Reshaping a minibinder against a Sulfurovum beta-lactamase

The target, a protein from an unclassified Sulfurovum annotated as a beta-lactamase, possibly one domain of it: MATLQEAIDAFNNNELELSFKLFHELKSTNDADVLFYIGLHYKEGYGTAVDMDNALYYWKKANNKGSLDAKYRLLEITQTTSQCCKN

The starting binder, 67 residues long: SNEEEKEEMKERINKILKMLKKIMDMLIEMKRIIGDKDEELRREIREMKKIVLKMMEILMDMLEELN

The predicted pose of the binder on its target:
């Protein structure tokens, strides 16, 4: 089983298909950082097709596990949606 | 007048939010780079994220009150 650091290293090395595979292998740990990075890969299309529904799903799970990074991403999406039609 | 003042305030708040978002992006990047090295720095980054997120929440609440 891959470690979280191994998955992050693949991501840092721009090995995005490997990174996505490794983070998914770690999904069963329910680690907040793992869940956050899965959401990021879906949001940006890193090693997978862009999928905003999955991005939100995994970021909500990550936030429930204490990920501040996921909390930030969810806030950003909420703010953008609320403000896009006001200016 | 009053509507102009509200729009100027919204613009100021959005400028601050943009700066806070840049800070959050930098903190997320720093956490990713240091990985599991330097536990004290990891704790400090987490505390800074809490502060920035609290500021963002306050400013978003202010924008909502102005709408």
């Amino acid at each position: 089983m891959a470690t979280l650091q191994e998955a992050i290293d693949a991501f840092n090395n721009n090995e995005l298909e490997l990174s996505f595979k490794l983070f998914h292998e770690l999904k069963s740990t329910n680690d907040a950082d793992v869940l956050f990075y899965i959401g990021l890969h879906y949001k940006e299309g890193y090693g997978t097709a862009v999928d905003m529904d999955n991005a939100l799903y995994y970021w909500k799970k990550a936030n429930n596990k204490g990920s501040l990074d996921a909390k930030y991403r969810l806030l950003e999406i909420t703010q953008t949606t609320s403000q896009c039609c006001k200016n | 007048s009053n509507e102009e003042e509200k729009e100027e305030m919204k613009e100021r708040i959005n400028k601050i939010l943009k700066m806070l978002k840049k800070i959050m992006d930098m903190l997320i990047e720093m956490k990713r780079i240091i990985g599991d090295k330097d536990e004290e720095l990891r704790r400090e980054i987490r505390e800074m994220k809490k502060i920035v997120l609290k500021m963002m929440e306050i400013l978003m609440d202010m924008l909502e009150e102005l709408n």

The site is mostly helical. It includes the target's L4 to N12 stretch, its D33, F36 and Y37, and a run from G66 to K86, which two binder helices lie against. All structures and effects reported here come from computer prediction, not measurement. Each mutant is compared with the template, the best binder so far, and changes are always in the binder.

Problem: What does R32→L/N67→F do?

Solution: The modelled interface deteriorates. In the first helix, L32 keeps contact with target F11 and gains Y37, but only its backbone can hydrogen-bond to target N12. At the binder's tip, F67 loses the contact asparagine had with target K86. Either loss could matter.

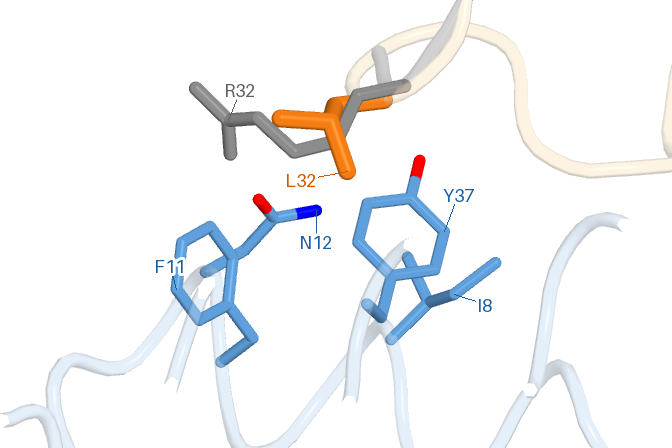
R32→L near target F11, N12 and Y37, with the old side chain gray, the new one orange and target residues blue. Only one of the repeated predictions is pictured each time, with dashes for its possible hydrogen bonds; a bond that most other predictions lack is treated as absent in the text.

Problem: How does I28→M/K49→N fare?

Solution: It gives a poorer modelled interface. M28, in the first helix, trades target Y72 for F36. In the second helix, neutral N49 cannot keep lysine's salt bridge to target D69, and binder K31 loses its bridge to target D33. The lost charge pairs are plausible causes.

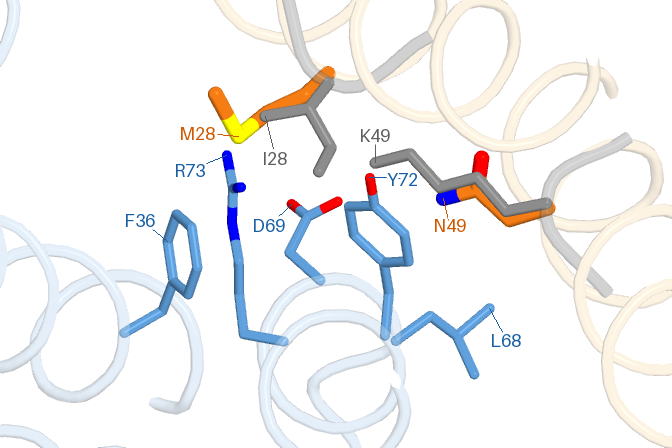
I28→M/K49→N with target F36, L68, D69 and Y72.

Problem: What about I28→Q/E57→L?

Solution: The modelled interface deteriorates. Q28 also reaches target F36 at the expense of Y72. L57, in the second helix, still meets target L75 but has no charge to pair with target K71.

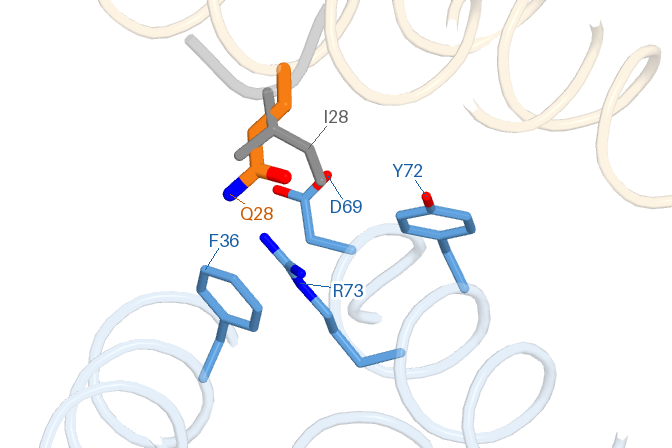
I28→Q with target F36, D69 and Y72.

Problem: What follows from I28→K/L63→Q?

Solution: A decline in the modelled interface. Neither K28 nor Q63, late in the second helix, holds a lasting contact. Binder K31 loses both salt bridges and R32 its hydrogen bond to target N12. A charge at 28 may suit the partly aromatic surroundings poorly.

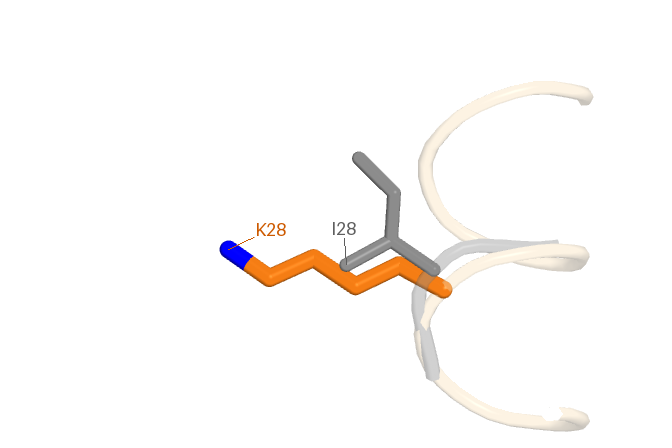
I28→K, with the old binder laid onto the new pose and no target residue near enough to draw.

Problem: And I28→V/K31→E?

Solution: The modelled interface deteriorates. The shorter V28 no longer reaches target Y72. K31 paired with the target's D33 and D69, whereas E31 puts a negative charge beside D69, probably repelling it.

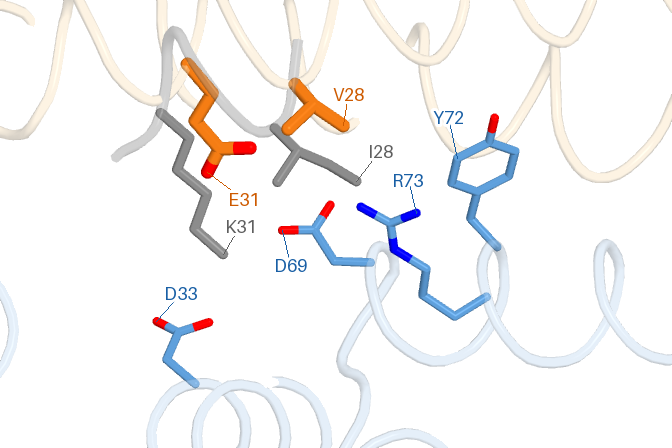
I28→V/K31→E with target D33, D69 and Y72.

Problem: What happens with I28→M/L63→E?

Solution: The modelled interface improves, and this mutant becomes the template. The long, flexible M28 adds target F36 while keeping D69 and Y72. E63 hydrogen-bonds to target Q83, which leucine only grazed. Both may contribute, and the earlier setback with M28 now seems more likely due to N49.

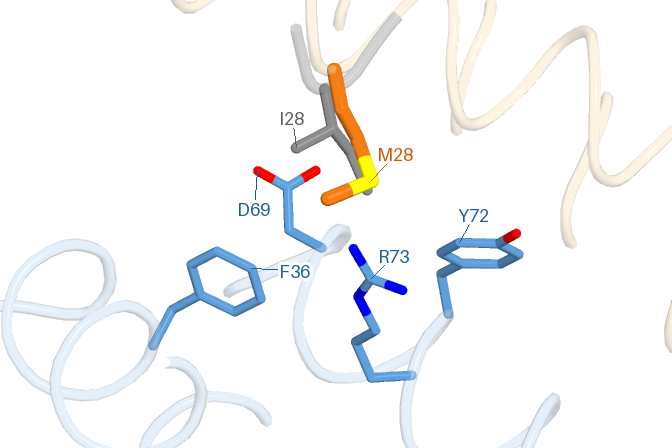
I28→M with target F36, D69 and Y72.

Problem: How does the template take M28→I/R42→K?

Solution: Its modelled interface deteriorates. Isoleucine gives up target F36, while K42 loses only a faint contact with target D33. This suggests that methionine's reach is useful, though the changes are not separated.

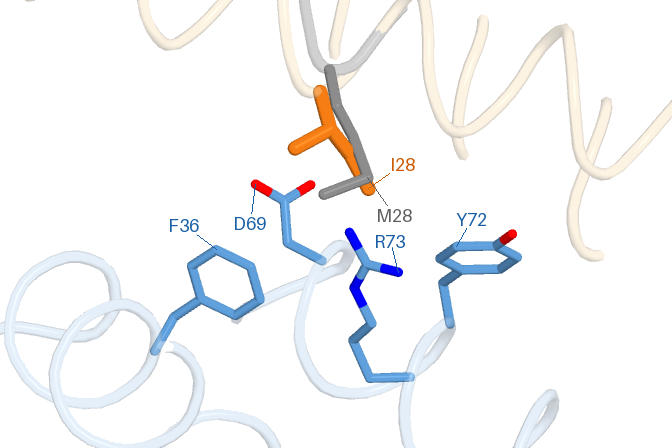
M28→I with target F36, D69 and Y72.

Problem: What comes of R32→I/D36→N?

Solution: The modelled interface is worse. R32 rested against target N12, which the shorter, branched I32 merely brushes. N36, in the loop, loses a marginal contact with target Q5, and binder M28 slips off target Y72.

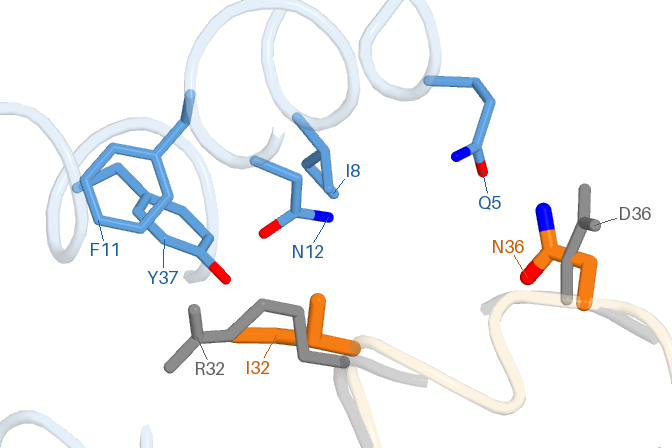
R32→I/D36→N with target Q5, I8, N12 and Y37.

Problem: What is the effect of K21→E/R32→H?

Solution: The modelled interface deteriorates sharply, and the binder's placement becomes uncertain. In the first helix, K21 lay against target Y72 and hydrogen-bonded to Q79, and R32 met target N12. With no reliable pose, new contacts cannot explain the result.

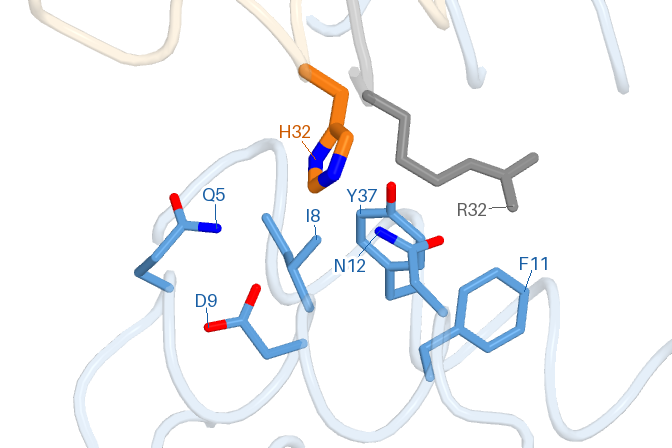
R32→H with target F11, N12 and Y37.

Problem: How about M24→I/E63→N?

Solution: The modelled interface suffers badly. I24, in the first helix, touches target Y72 as methionine did. N63 drops the hydrogen bond to target Q83, and binder K21 loses its bond to target Q79. These modest losses hardly explain so large a fall.

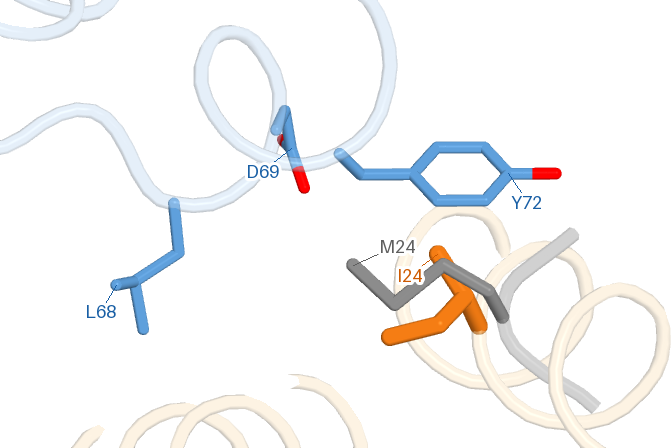
M24→I with target L68, D69 and Y72.

Problem: What does N14→H/L53→Y bring?

Solution: A steep deterioration in the modelled interface, with no dependable pose. N14, in the first helix, had hydrogen-bonded to target Q79. L53, in the second, nestled among the target's L68, K71 and Y72, where tyrosine may be too bulky.

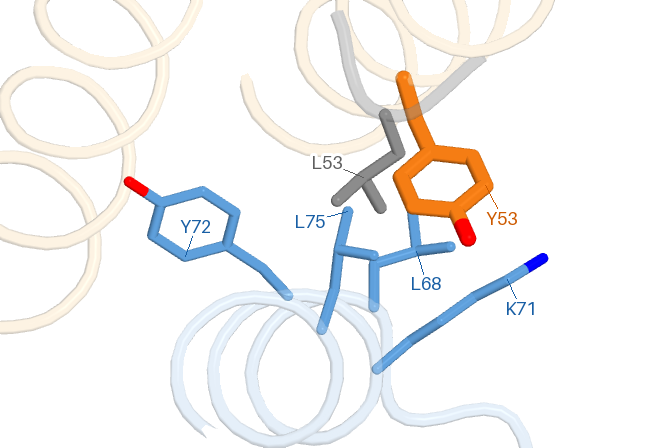
L53→Y with target L68, K71, Y72 and L75.

Problem: Where does L53→F/E63→L lead?

Solution: The modelled interface deteriorates greatly. F53 keeps leucine's three partners, but L63 cannot hydrogen-bond to target Q83. Binder N14 and M60 also lose target Q79, and binder K50 loses target L68. The ring may be wedging the surfaces apart.

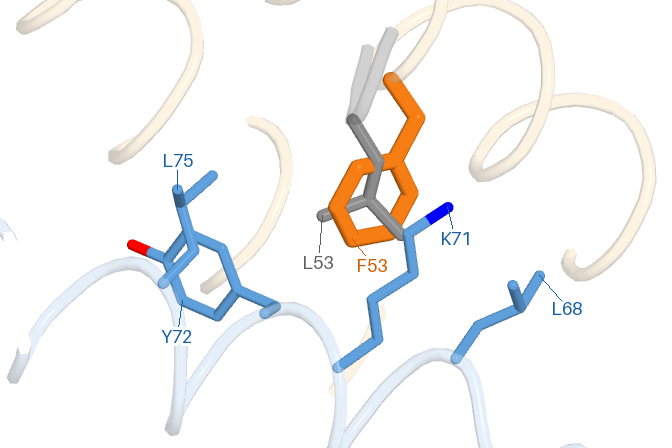
L53→F with target L68, K71, Y72 and L75.

Problem: What results from K21→M/E29→Y?

Solution: The modelled interface improves, giving a new template. M21 lies against target Y72, a good nonpolar partner for methionine, and hydrogen-bonds to it through the backbone. Binder E63 takes over lysine's bond to target Q79. Position 29 makes no lasting contact before or after, so M21 is the likelier, though unproven, contributor.

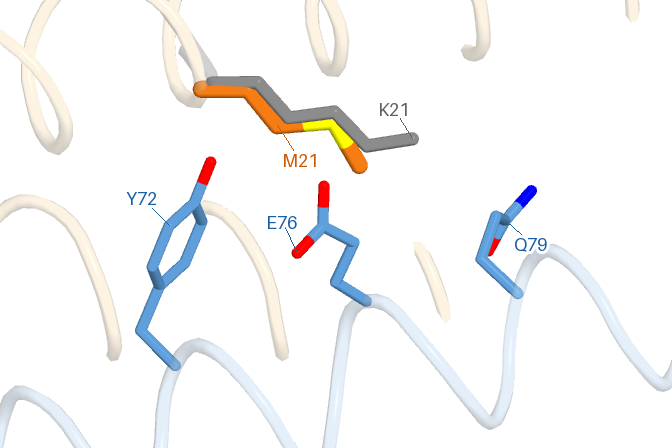
K21→M with target Y72, E76 and Q79.

Problem: What does I33→K/D36→M do?

Solution: It improves the modelled interface and is carried forward as the template. Where aspartate only skimmed target Q5, M36 settles against target L4 and Q5, with a backbone hydrogen bond to Q5. K33 just grazes target N12. Although binder L53 loses target K71, the loop's new foothold probably outweighs that.

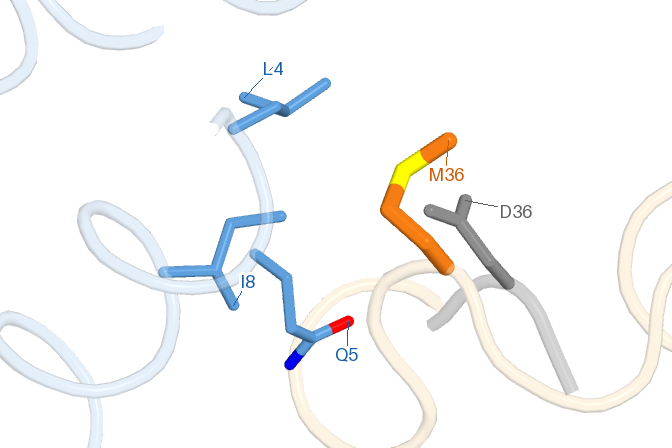
D36→M with target L4, Q5 and I8.

Problem: How does D25→M/K33→E perform?

Solution: The modelled interface deteriorates. D25, in the first helix, hydrogen-bonded to target Y72 and formed a salt bridge with R73, whereas M25 only leans on Y72. Binder M21 loses its backbone bond to that tyrosine too. E33 remains marginal, and the contacts cannot assign the cause.

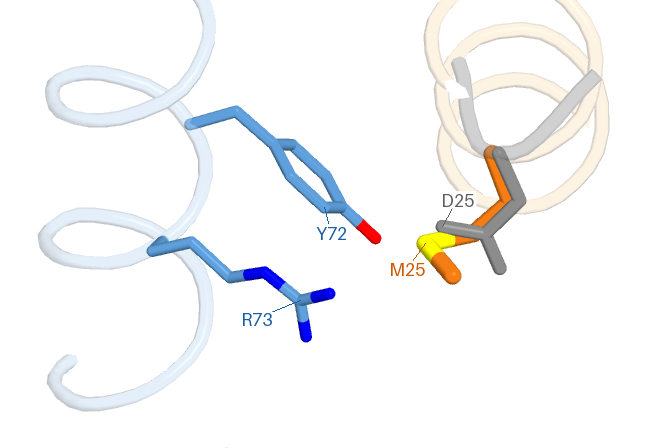
D25→M with target Y72 and R73.

Problem: And L17→E/L53→Y?

Solution: The modelled interface deteriorates severely. E17 loses a slight contact with target Q79. Y53 adds hydrogen bonds to the backbone of target L68 and Y72, but binder M56 loses target Y72, and the salt bridges to target R73 and K71 break. A ring at 53 again seems to displace its neighbours.

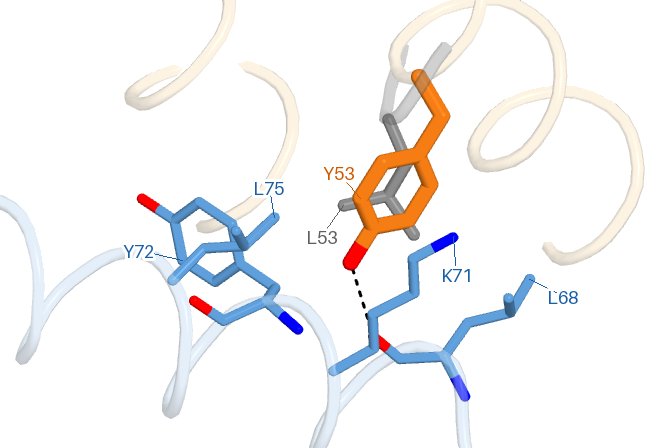
L53→Y with target L68, K71, Y72 and L75.

Problem: What happens with D25→T/E63→D?

Solution: The modelled interface is about the same, and the template stays. T25 gives up the bonds to target Y72 and R73, and the shorter D63 no longer reaches target Q79. These bonds appear dispensable here, so the lost salt bridge alone is unlikely to explain the M25 mutant.

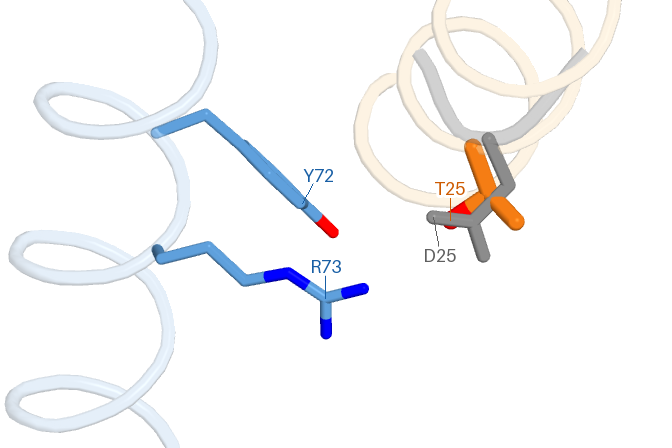
D25→T with target Y72 and R73.

Problem: What about K33→I/E63→K?

Solution: The modelled interface holds steady, so the template is kept. I33 brushes target N12 as lysine did, and K63 has only a faint contact with target Q79 in place of a hydrogen bond. This supports M36, rather than K33, as the source of their joint gain.

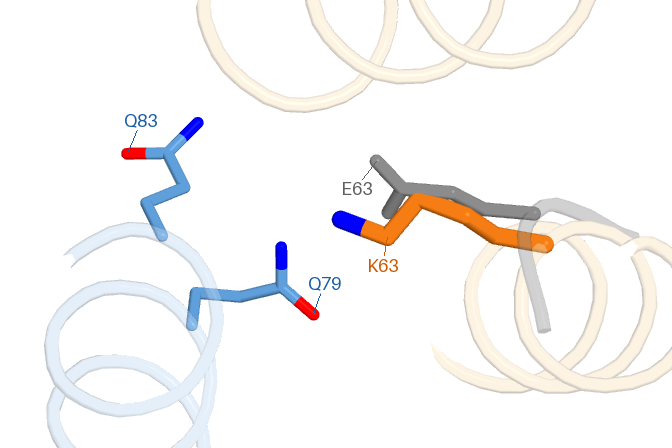
E63→K with target Q79 and Q83.

The best design is the I33→K/D36→M mutant, which carries K21→M/I28→M/E29→Y/I33→K/D36→M/L63→E relative to the start. Its modelled interface is far better than the original and is confidently predicted.

Its sequence: SNEEEKEEMKERINKILKMLMKIMDMLMYMKRKIGMKDEELRREIREMKKIVLKMMEILMDMEEELN

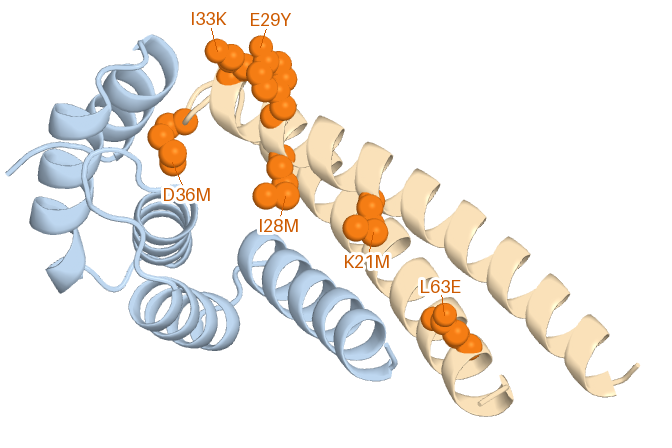
The final complex, target pale blue and binder pale orange, with side chains that differ from the start as orange spheres.

For this target, the predictions favor flexible nonpolar side chains around its Y72, supplied by binder M21, M24, M28, L53 and M56. M28 also reaches target F36, and M36 extends the interface to target L4 and Q5. They favor keeping binder K31 and K49 opposite the target's acidic D33 and D69, binder E57 opposite target K71, and a long, polar R32 near target F11, N12 and Y37. Binder positions 33 and 63 look tolerant in the final design, and 25 appears to accept threonine.

The predictions disfavor aromatic rings at 53, which accompany a large decline every time, along with an acid at 31, shorter side chains at 32, and valine, glutamine or lysine at 28. Every mutant carries two changes, so these preferences for single positions remain inferences.